Substitutions in a minibinder against ribosomal silencing factor RsfS

The target is ribosomal silencing factor RsfS from Gammaproteobacteria.

Target sequence: MNLVDFLVNKLDDLKGTDILTLDVRGKSSITDHMILCTGTSSRHVMSLAQKLIDESKQAGVETFGEEGKATADWVVVDFGQAIVHIMQADSREMYQLEKLWG

Starting binder sequence: PSVRQLEKLVNALPAWLAVVLGAVGRVIYRERGEEVLREHERLARRQLAGDEEAARELIELLRRNVDPMMVREVQQLVDAYFEARRALEEARRQ

This is the structural model for those sequences.
């Protein structure tokens, strides 16, 4: 299972919603894919991020960075070839990140 | 946008920018070495703390050391962050 499919499946299992994958090859020098996911609350966003990291480690998938858990409005996790953005709905609507690379 | 929405944006954008600057730092270390990385990290910390002069210095460092697409990506996020901060200050005066 490739990295993007693994991450999307885990976010879905953890009840993340509005999961969107953006192929940013040729549009970004930072990563190959952006994965956007909505959580229902600060607690859900934090739980999604932490469980995704923990399950990735158990599966031998390395993380290179993680930021934003203190407020859990928008948490970003760097898996190298993919970066996962986990946001509450109001933050996701305000930022409209999918329009930047979509 | 409301003061509360702008506060959330100003508090959240540093997270994405920090991840991006971490990825850029890995490129700098690989291609330029530890001395340039140390300067990158110093400027990145000040910029993330809201120092707009450090942000300008950081962009100049990047122009000398990484490819233009990466500079553009960092510049866009830095601009978005400081625009959000200015919008918040304006909203608070009203």
């Amino acid at each position: 299972m490739n990295l993007v499919d693994f991450l999307v499946n885990k976010l879905d299992d953890l009840k993340g919603t509005d999961i969107l994958t953006l192929d940013v090859r040729g549009k970004s020098s930072i990563t190959d894919h952006m994965i956007l996911c909505t959580g229902t609350s600060s607690r859900h966003v934090m739980s999604l991020a932490q469980k995704l990291i923990d399950e990735s480690k158990q599966a031998g998938v390395e993380t290179f960075g993680e930021e934003g858990k203190a407020t859990a409005d928008w948490v970003v996790v760097d898996f190298g070839q993919a970066i996962v953005h986990i946001m509450q709905a109001d933050s996701r609507e305000m930022y409209q990140l999918e329009k930047l690379w979509g | 946008p409301s003061v509360r929405q702008l506060e959330k944006l100003v508090n959240a954008l540093p997270a994405w920018l920090a991840v991006v600057l971490g990825a850029v730092g890995r490129v700098i270390y690989r291609e330029r070495g530890e001395e340039v990385l140390r300067e990158h990290e110093r400027l990145a910390r000040r910029q993330l703390a809201g120092d707009e002069e450090a942000a300008r210095e950081l962009i100049e460092l990047l122009r000398r050391n990484v490819d233009p697409m990466m500079v553009r990506e960092v510049q866009q996020l830095v601009d978005a962050y400081f625009e959000a901060r200015r919008a918040l200050e304006e909203a608070r005066r009203q």

All structures and binding outcomes described here are computational predictions, and none has been measured.

Following E73H, in binder helix 4, the target is predicted to be bound less well than by the parent (the best design so far, here the starting sequence). Glu73 hydrogen-bonds to target Ser28 and Ser29, including the Ser29 backbone. Histidine keeps the Ser28 bond and meets target Ile30 and Trp101, which apparently does not make up for losing Ser29.

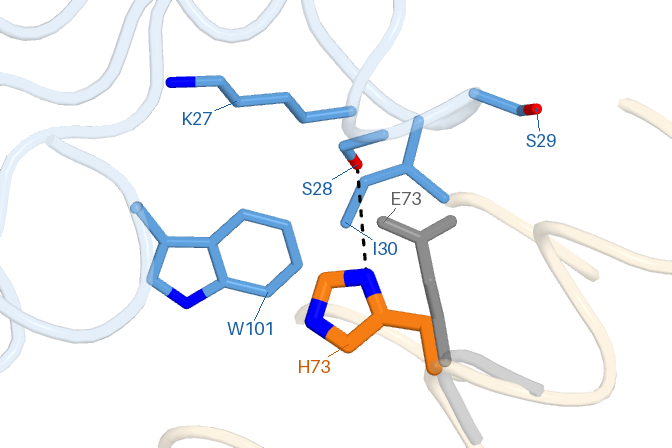
E73H beside target Lys27, Ser28, Ser29, Ile30 and Trp101, with the old side chain gray, the new one orange and target residues blue. The close-ups each come from a single predicted structure, whose polar contacts are dashed; the discussion ignores those that don't recur across predictions.

The predicted effect of A12P, in binder helix 1, is strongly negative. Proline touches target Trp74 and Tyr95 just as alanine does, but binder Trp16 loses target Trp101. Proline lacks a backbone amide hydrogen and probably strains the helix.

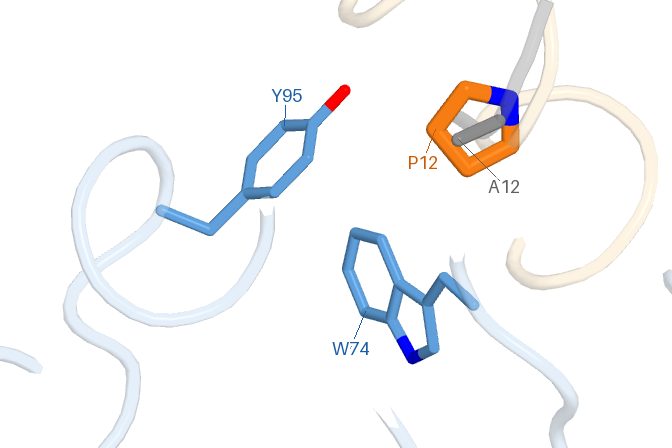
A12P with target Trp74 and Tyr95.

For A12G, the computed affinity is an improvement over the parent. Where alanine rests against target Trp74 and Tyr95, glycine only grazes Trp74. Removing the methyl group may let the helix settle more comfortably against these rings. This candidate becomes the parent.

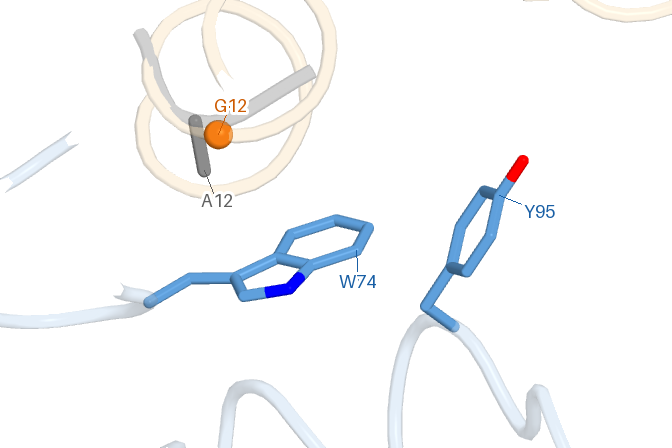
A12G with target Trp74 and Tyr95.

Once R26M is made in helix 1, the modelled interaction is undermined. Arg26 lies against target Phe64 and forms a salt bridge with target Asp78, whereas neutral methionine finds no lasting partner. The missing charge pair is a likely cause.

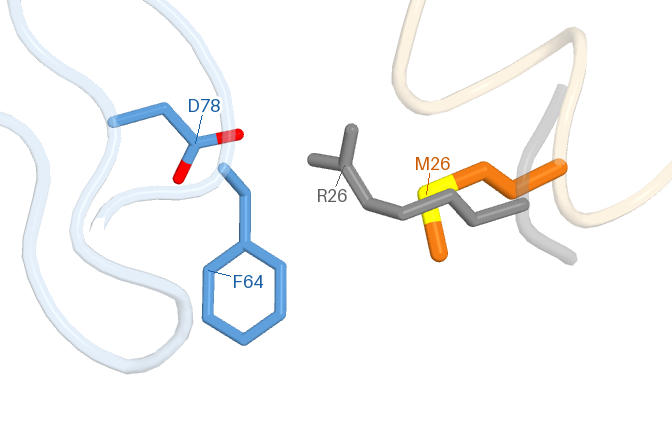
R26M with target Phe64 and Asp78.

With A18Y in helix 1, predicted binding goes down sharply. Both side chains touch target Glu67, but neighbouring binder Val19 loses its contact with that residue. The ring may be too bulky for this spot.

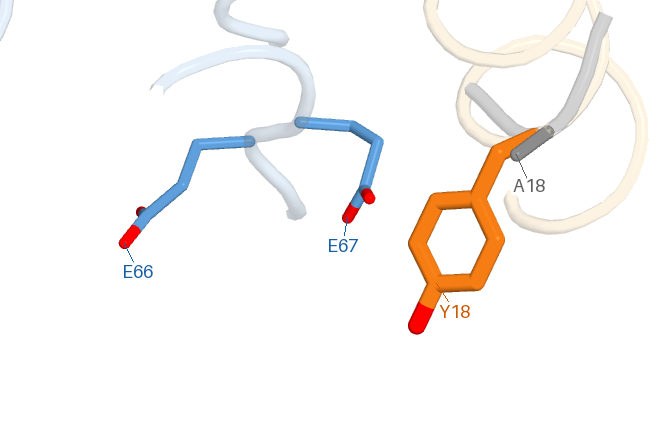
A18Y with target Glu66 and Glu67.

Following A18R and R26F together, the target is expected to be bound far worse than by the parent. The candidate cannot be placed reliably on the target, so its contacts are unknown. Phenylalanine cannot keep the salt bridge to target Asp78, but either swap could be responsible.

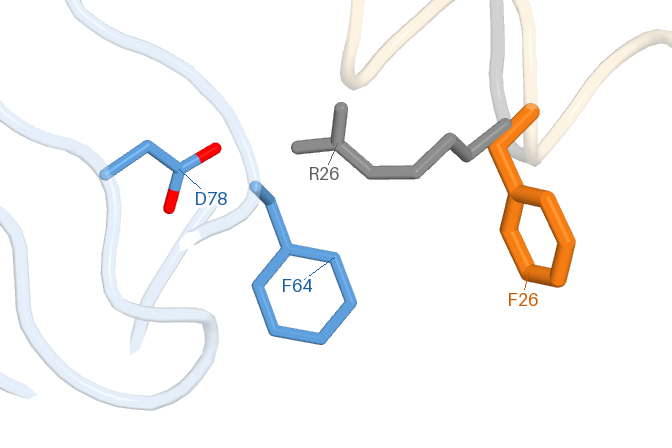
R26F, laid onto the parent's pose, with target Phe64 and Asp78.

The combined effect of G12A and W16T, both in helix 1, on predicted binding is strongly negative. Trp16 nestles among target Ile30, Met34, Trp74, Val76, Ile83 and His85, a largely nonpolar patch that small, polar threonine merely skims. Ala12 presses on target Trp74 again, reversing an earlier gain, so both swaps probably contribute.

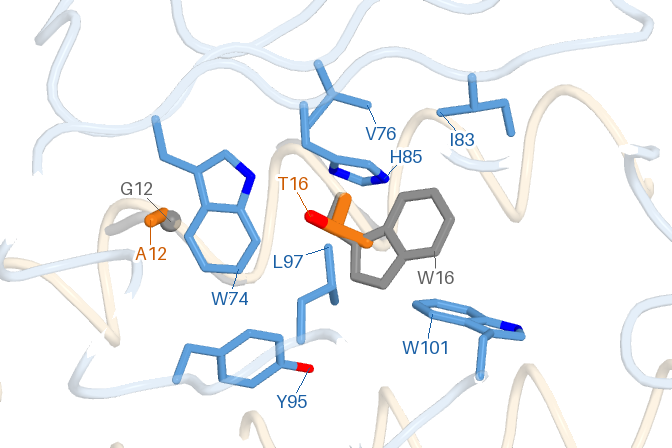
W16T and G12A with target residues including Trp74, Val76, His85 and Trp101.

For W16V alone, the computed affinity shows a decline from the parent. Valine still reaches target Trp74, Val76 and His85 but loses Ile30, Met34 and Ile83. The patch seems to need the breadth of the indole ring as well as nonpolar character.

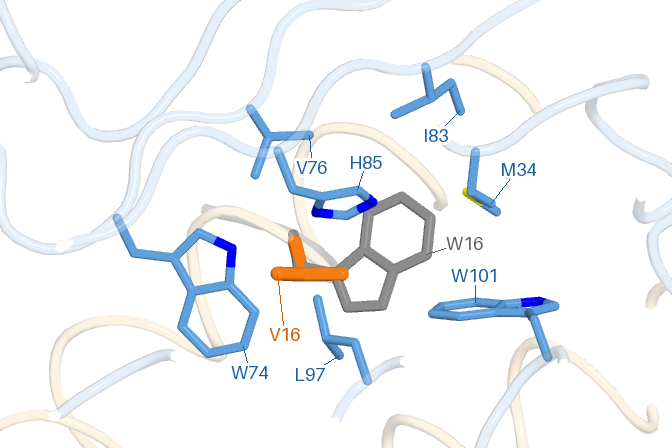
W16V with target residues including Met34, Trp74, Val76, Ile83 and His85.

Once Y81F is made in helix 4, the modelled interaction is strengthened. Neither ring makes lasting contact with the target, although binder Asn11 now touches target Thr71 and hydrogen-bonds to target Asp73. Losing the hydroxyl may adjust the binder's own packing, but the contacts do not establish this. The swap is carried forward with A12G.

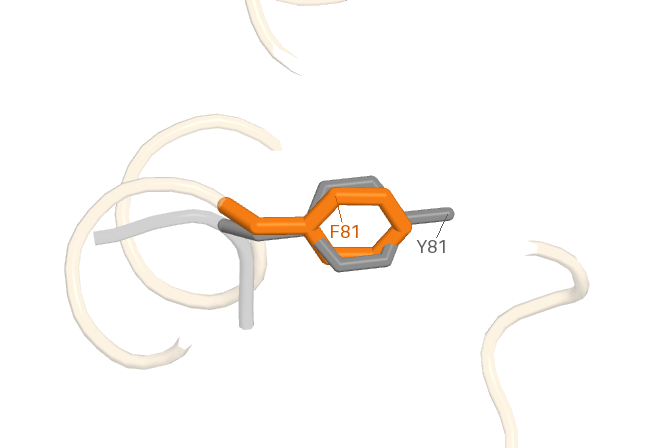
Y81F, with no target residue near enough to draw.

With E35A in helix 2, predicted binding stays put. Neither glutamate nor alanine engages the target here, and the parent is retained.

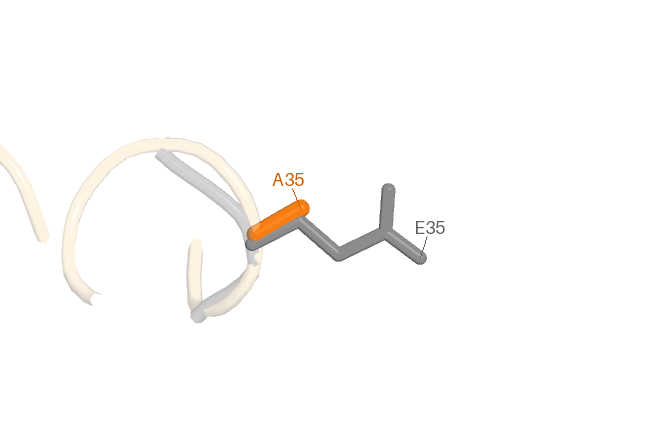
E35A, with no target residue near enough to draw.

Following M69V in helix 4, the target is predicted to be bound about as well as by the parent, which stays in place. Methionine lies along target Ser28 and Ser29, while valine reaches only Ser28. Target Ser29 loses a hydrogen bond with binder Glu73 and gains one with binder Asp67, perhaps an even exchange.

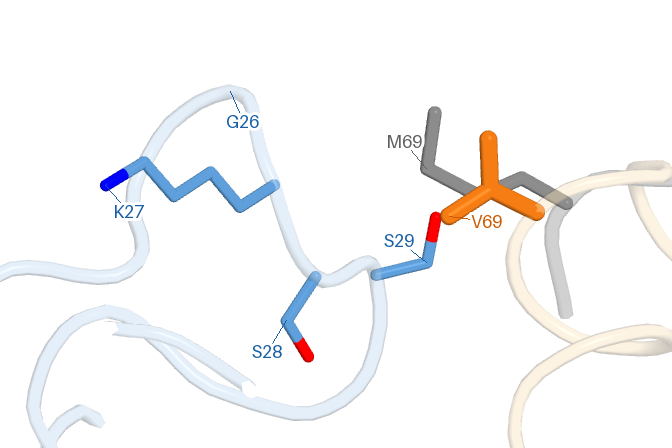
M69V with target Gly26, Lys27, Ser28 and Ser29.

The computed effect of A15P, in helix 1, is strongly negative. Proline keeps alanine's contact with target Glu67 and adds Gly68, but binder Asn11 lets go of target Thr71 and Asp73. A proline directly after binder Pro14 plausibly distorts the helix.

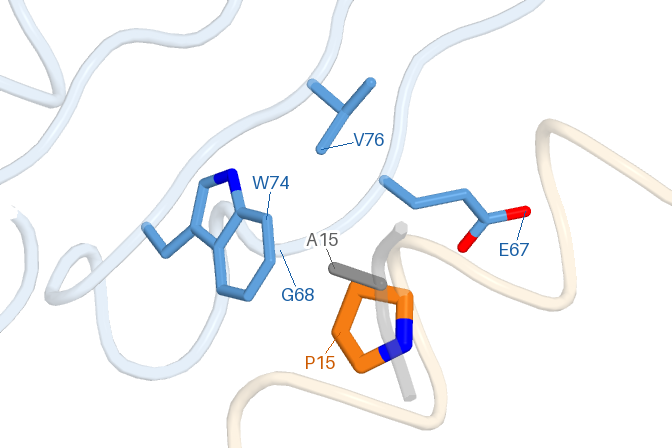
A15P with target Glu67, Gly68, Trp74 and Val76.

For N11T with W16V, both in helix 1, the predicted affinity shows a steep decline. Thr11 still touches target Thr71 but lacks asparagine's hydrogen bond to Asp73, and Val16 retains only target Trp74 and His85. W16V alone costs less in an earlier parent, which suggests, without isolating it, that N11T adds to the loss.

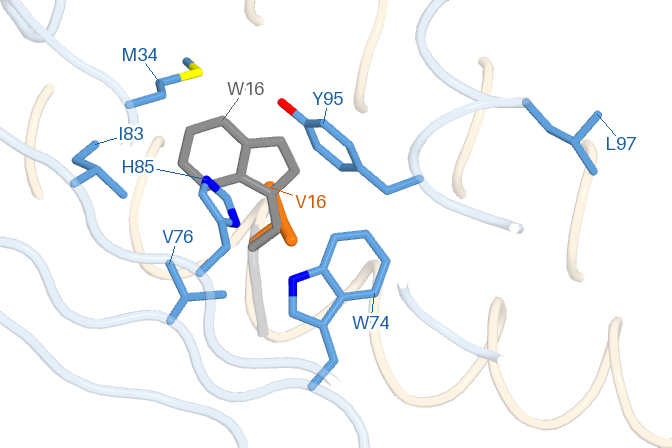
W16V with target residues including Met34, Trp74, Val76, Ile83 and His85.

Once L13W is made in helix 1, the modelled interaction is weakened. Leucine fits against target Trp74 and Tyr95, whereas tryptophan meets only Trp74. Binder Pro1 and Lys8 also lose contacts, so the larger side chain may displace the start of the helix.

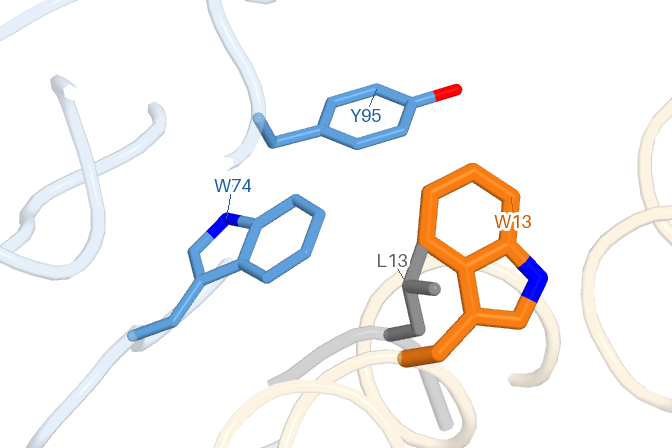
L13W with target Trp74 and Tyr95.

With P14S in helix 1 and E35A in helix 2, predicted binding goes up. Neither position holds the target before or after. Elsewhere, binder Arg4 gains a salt bridge to target Asp73 and binder Trp16 trades target Ile83 for Leu97, while binder Asn11 leaves target Thr71. Because E35A alone is neutral in the same parent, P14S is the likelier cause, perhaps by relieving a proline-induced strain in the helix. Both swaps enter the parent.

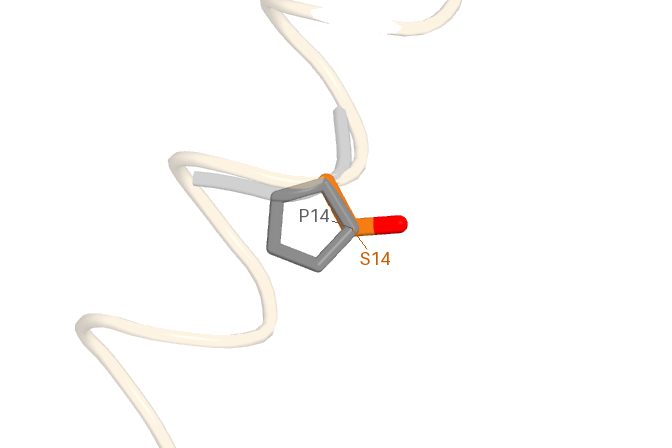
P14S, with no target residue near enough to draw.

Following E73N in helix 4, the target is expected to be bound about as well as by the parent, and the swap is not kept. Like glutamate, asparagine hydrogen-bonds to target Ser28 and the Ser29 backbone, and it adds the Lys27 backbone. Since histidine lacks these backbone bonds, reaching the loop's main chain may matter more than carrying a negative charge.

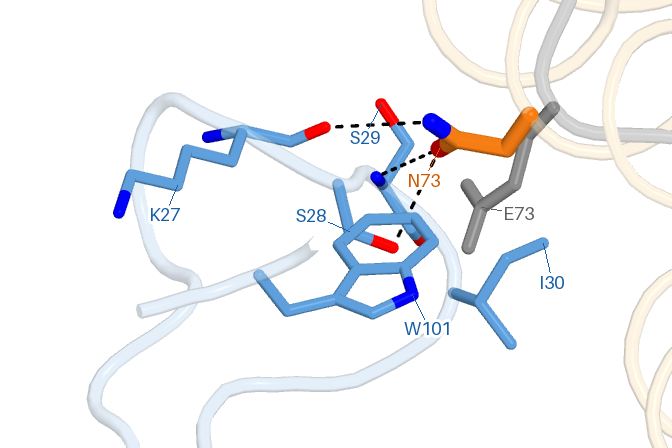
E73N with target Lys27, Ser28, Ser29, Ile30 and Trp101.

The predicted effect of M69Q on binding is neutral, leaving the parent unchanged. Glutamine replaces methionine's packing along target Lys27, Ser28 and Ser29 with a hydrogen bond to the Lys27 backbone. Together with the valine result, this suggests a tolerant position.

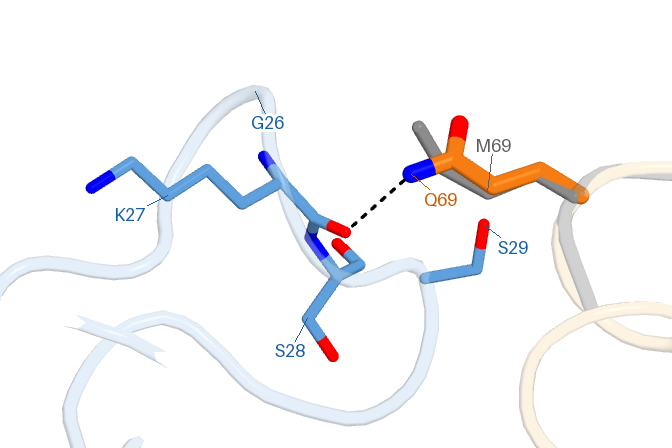
M69Q with target Gly26, Lys27, Ser28 and Ser29.

For A55G with L61H, both in helix 3, the computed affinity shows no real departure from the parent. Neither position engages the target in either design. Binder Trp16 regains target Ile83 and loses Tyr95 and Leu97, and the salt bridge from binder Arg4 disappears, with no evident net cost. Neither swap is kept.

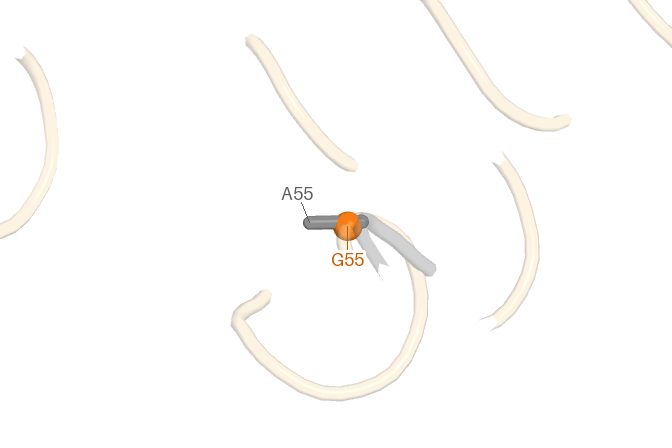
A55G, with no target residue near enough to draw.

Once G12M in helix 1 and E89R in helix 4 are made, the modelled interaction is undermined. Methionine reaches target Trp74, Ser91 and Tyr95, where glycine only brushes Trp74, yet binder Arg4 and Asn11 lose their bonds to target Asp73. Position 89 stays out of the interface. Crowding at position 12 would fit the earlier preference for glycine, although these swaps are not tested separately.

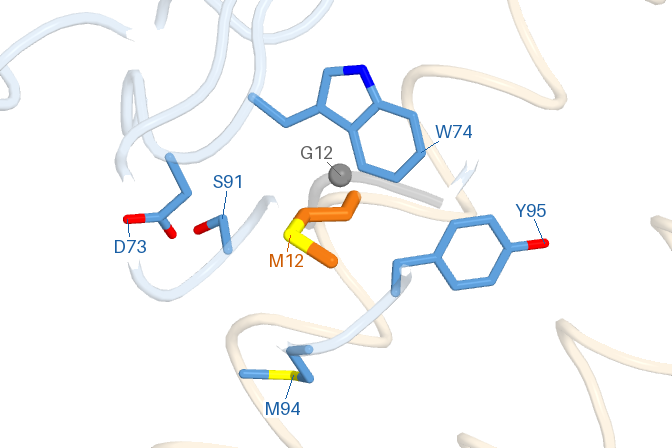
G12M with target Asp73, Trp74, Ser91, Met94 and Tyr95.

The best design overall carries A12G, P14S, E35A and Y81F. It is predicted to bind far better than the starting sequence, with a confidently modelled interface.

Final binder sequence: PSVRQLEKLVNGLSAWLAVVLGAVGRVIYRERGEAVLREHERLARRQLAGDEEAARELIELLRRNVDPMMVREVQQLVDAFFEARRALEEARRQ

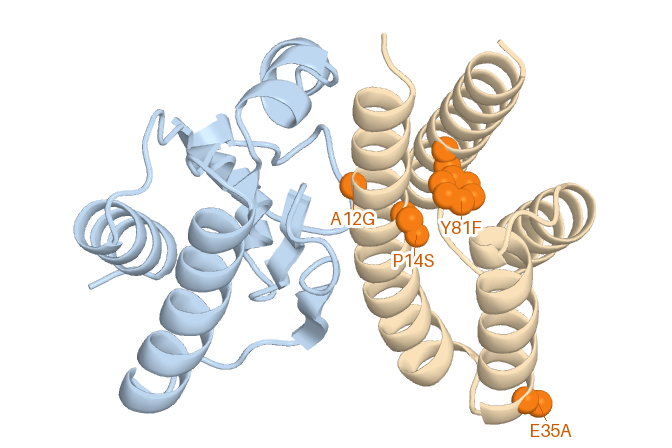
The whole final complex, with the target pale blue, the binder pale orange and side chains that differ from the start as orange spheres.

The predictions favor a binder that lays helix 1 across the target surface around Trp74 and Tyr95, while helix 4 holds the target loop from Lys27 to Ile30. On helix 1, they favor tryptophan at 16 to span the nonpolar patch, arginine at 26 to pair with target Asp78, glycine at 12, leucine at 13 and alanine at 15 and 18. Binder Arg4, Lys8 and Asn11 supply polar partners for target Asp73 and Asp90, though none is tested alone. On helix 4, position 73 suits glutamate or asparagine, which can hydrogen-bond to the target loop's backbone, and position 69 accepts methionine, valine or glutamine. Outside direct contact, binder Phe81 and probably Ser14 help. The predictions argue against proline at 12 or 15, bulky side chains at 13, 18 and probably 12, a smaller residue at 16, and loss of the positive charge at 26.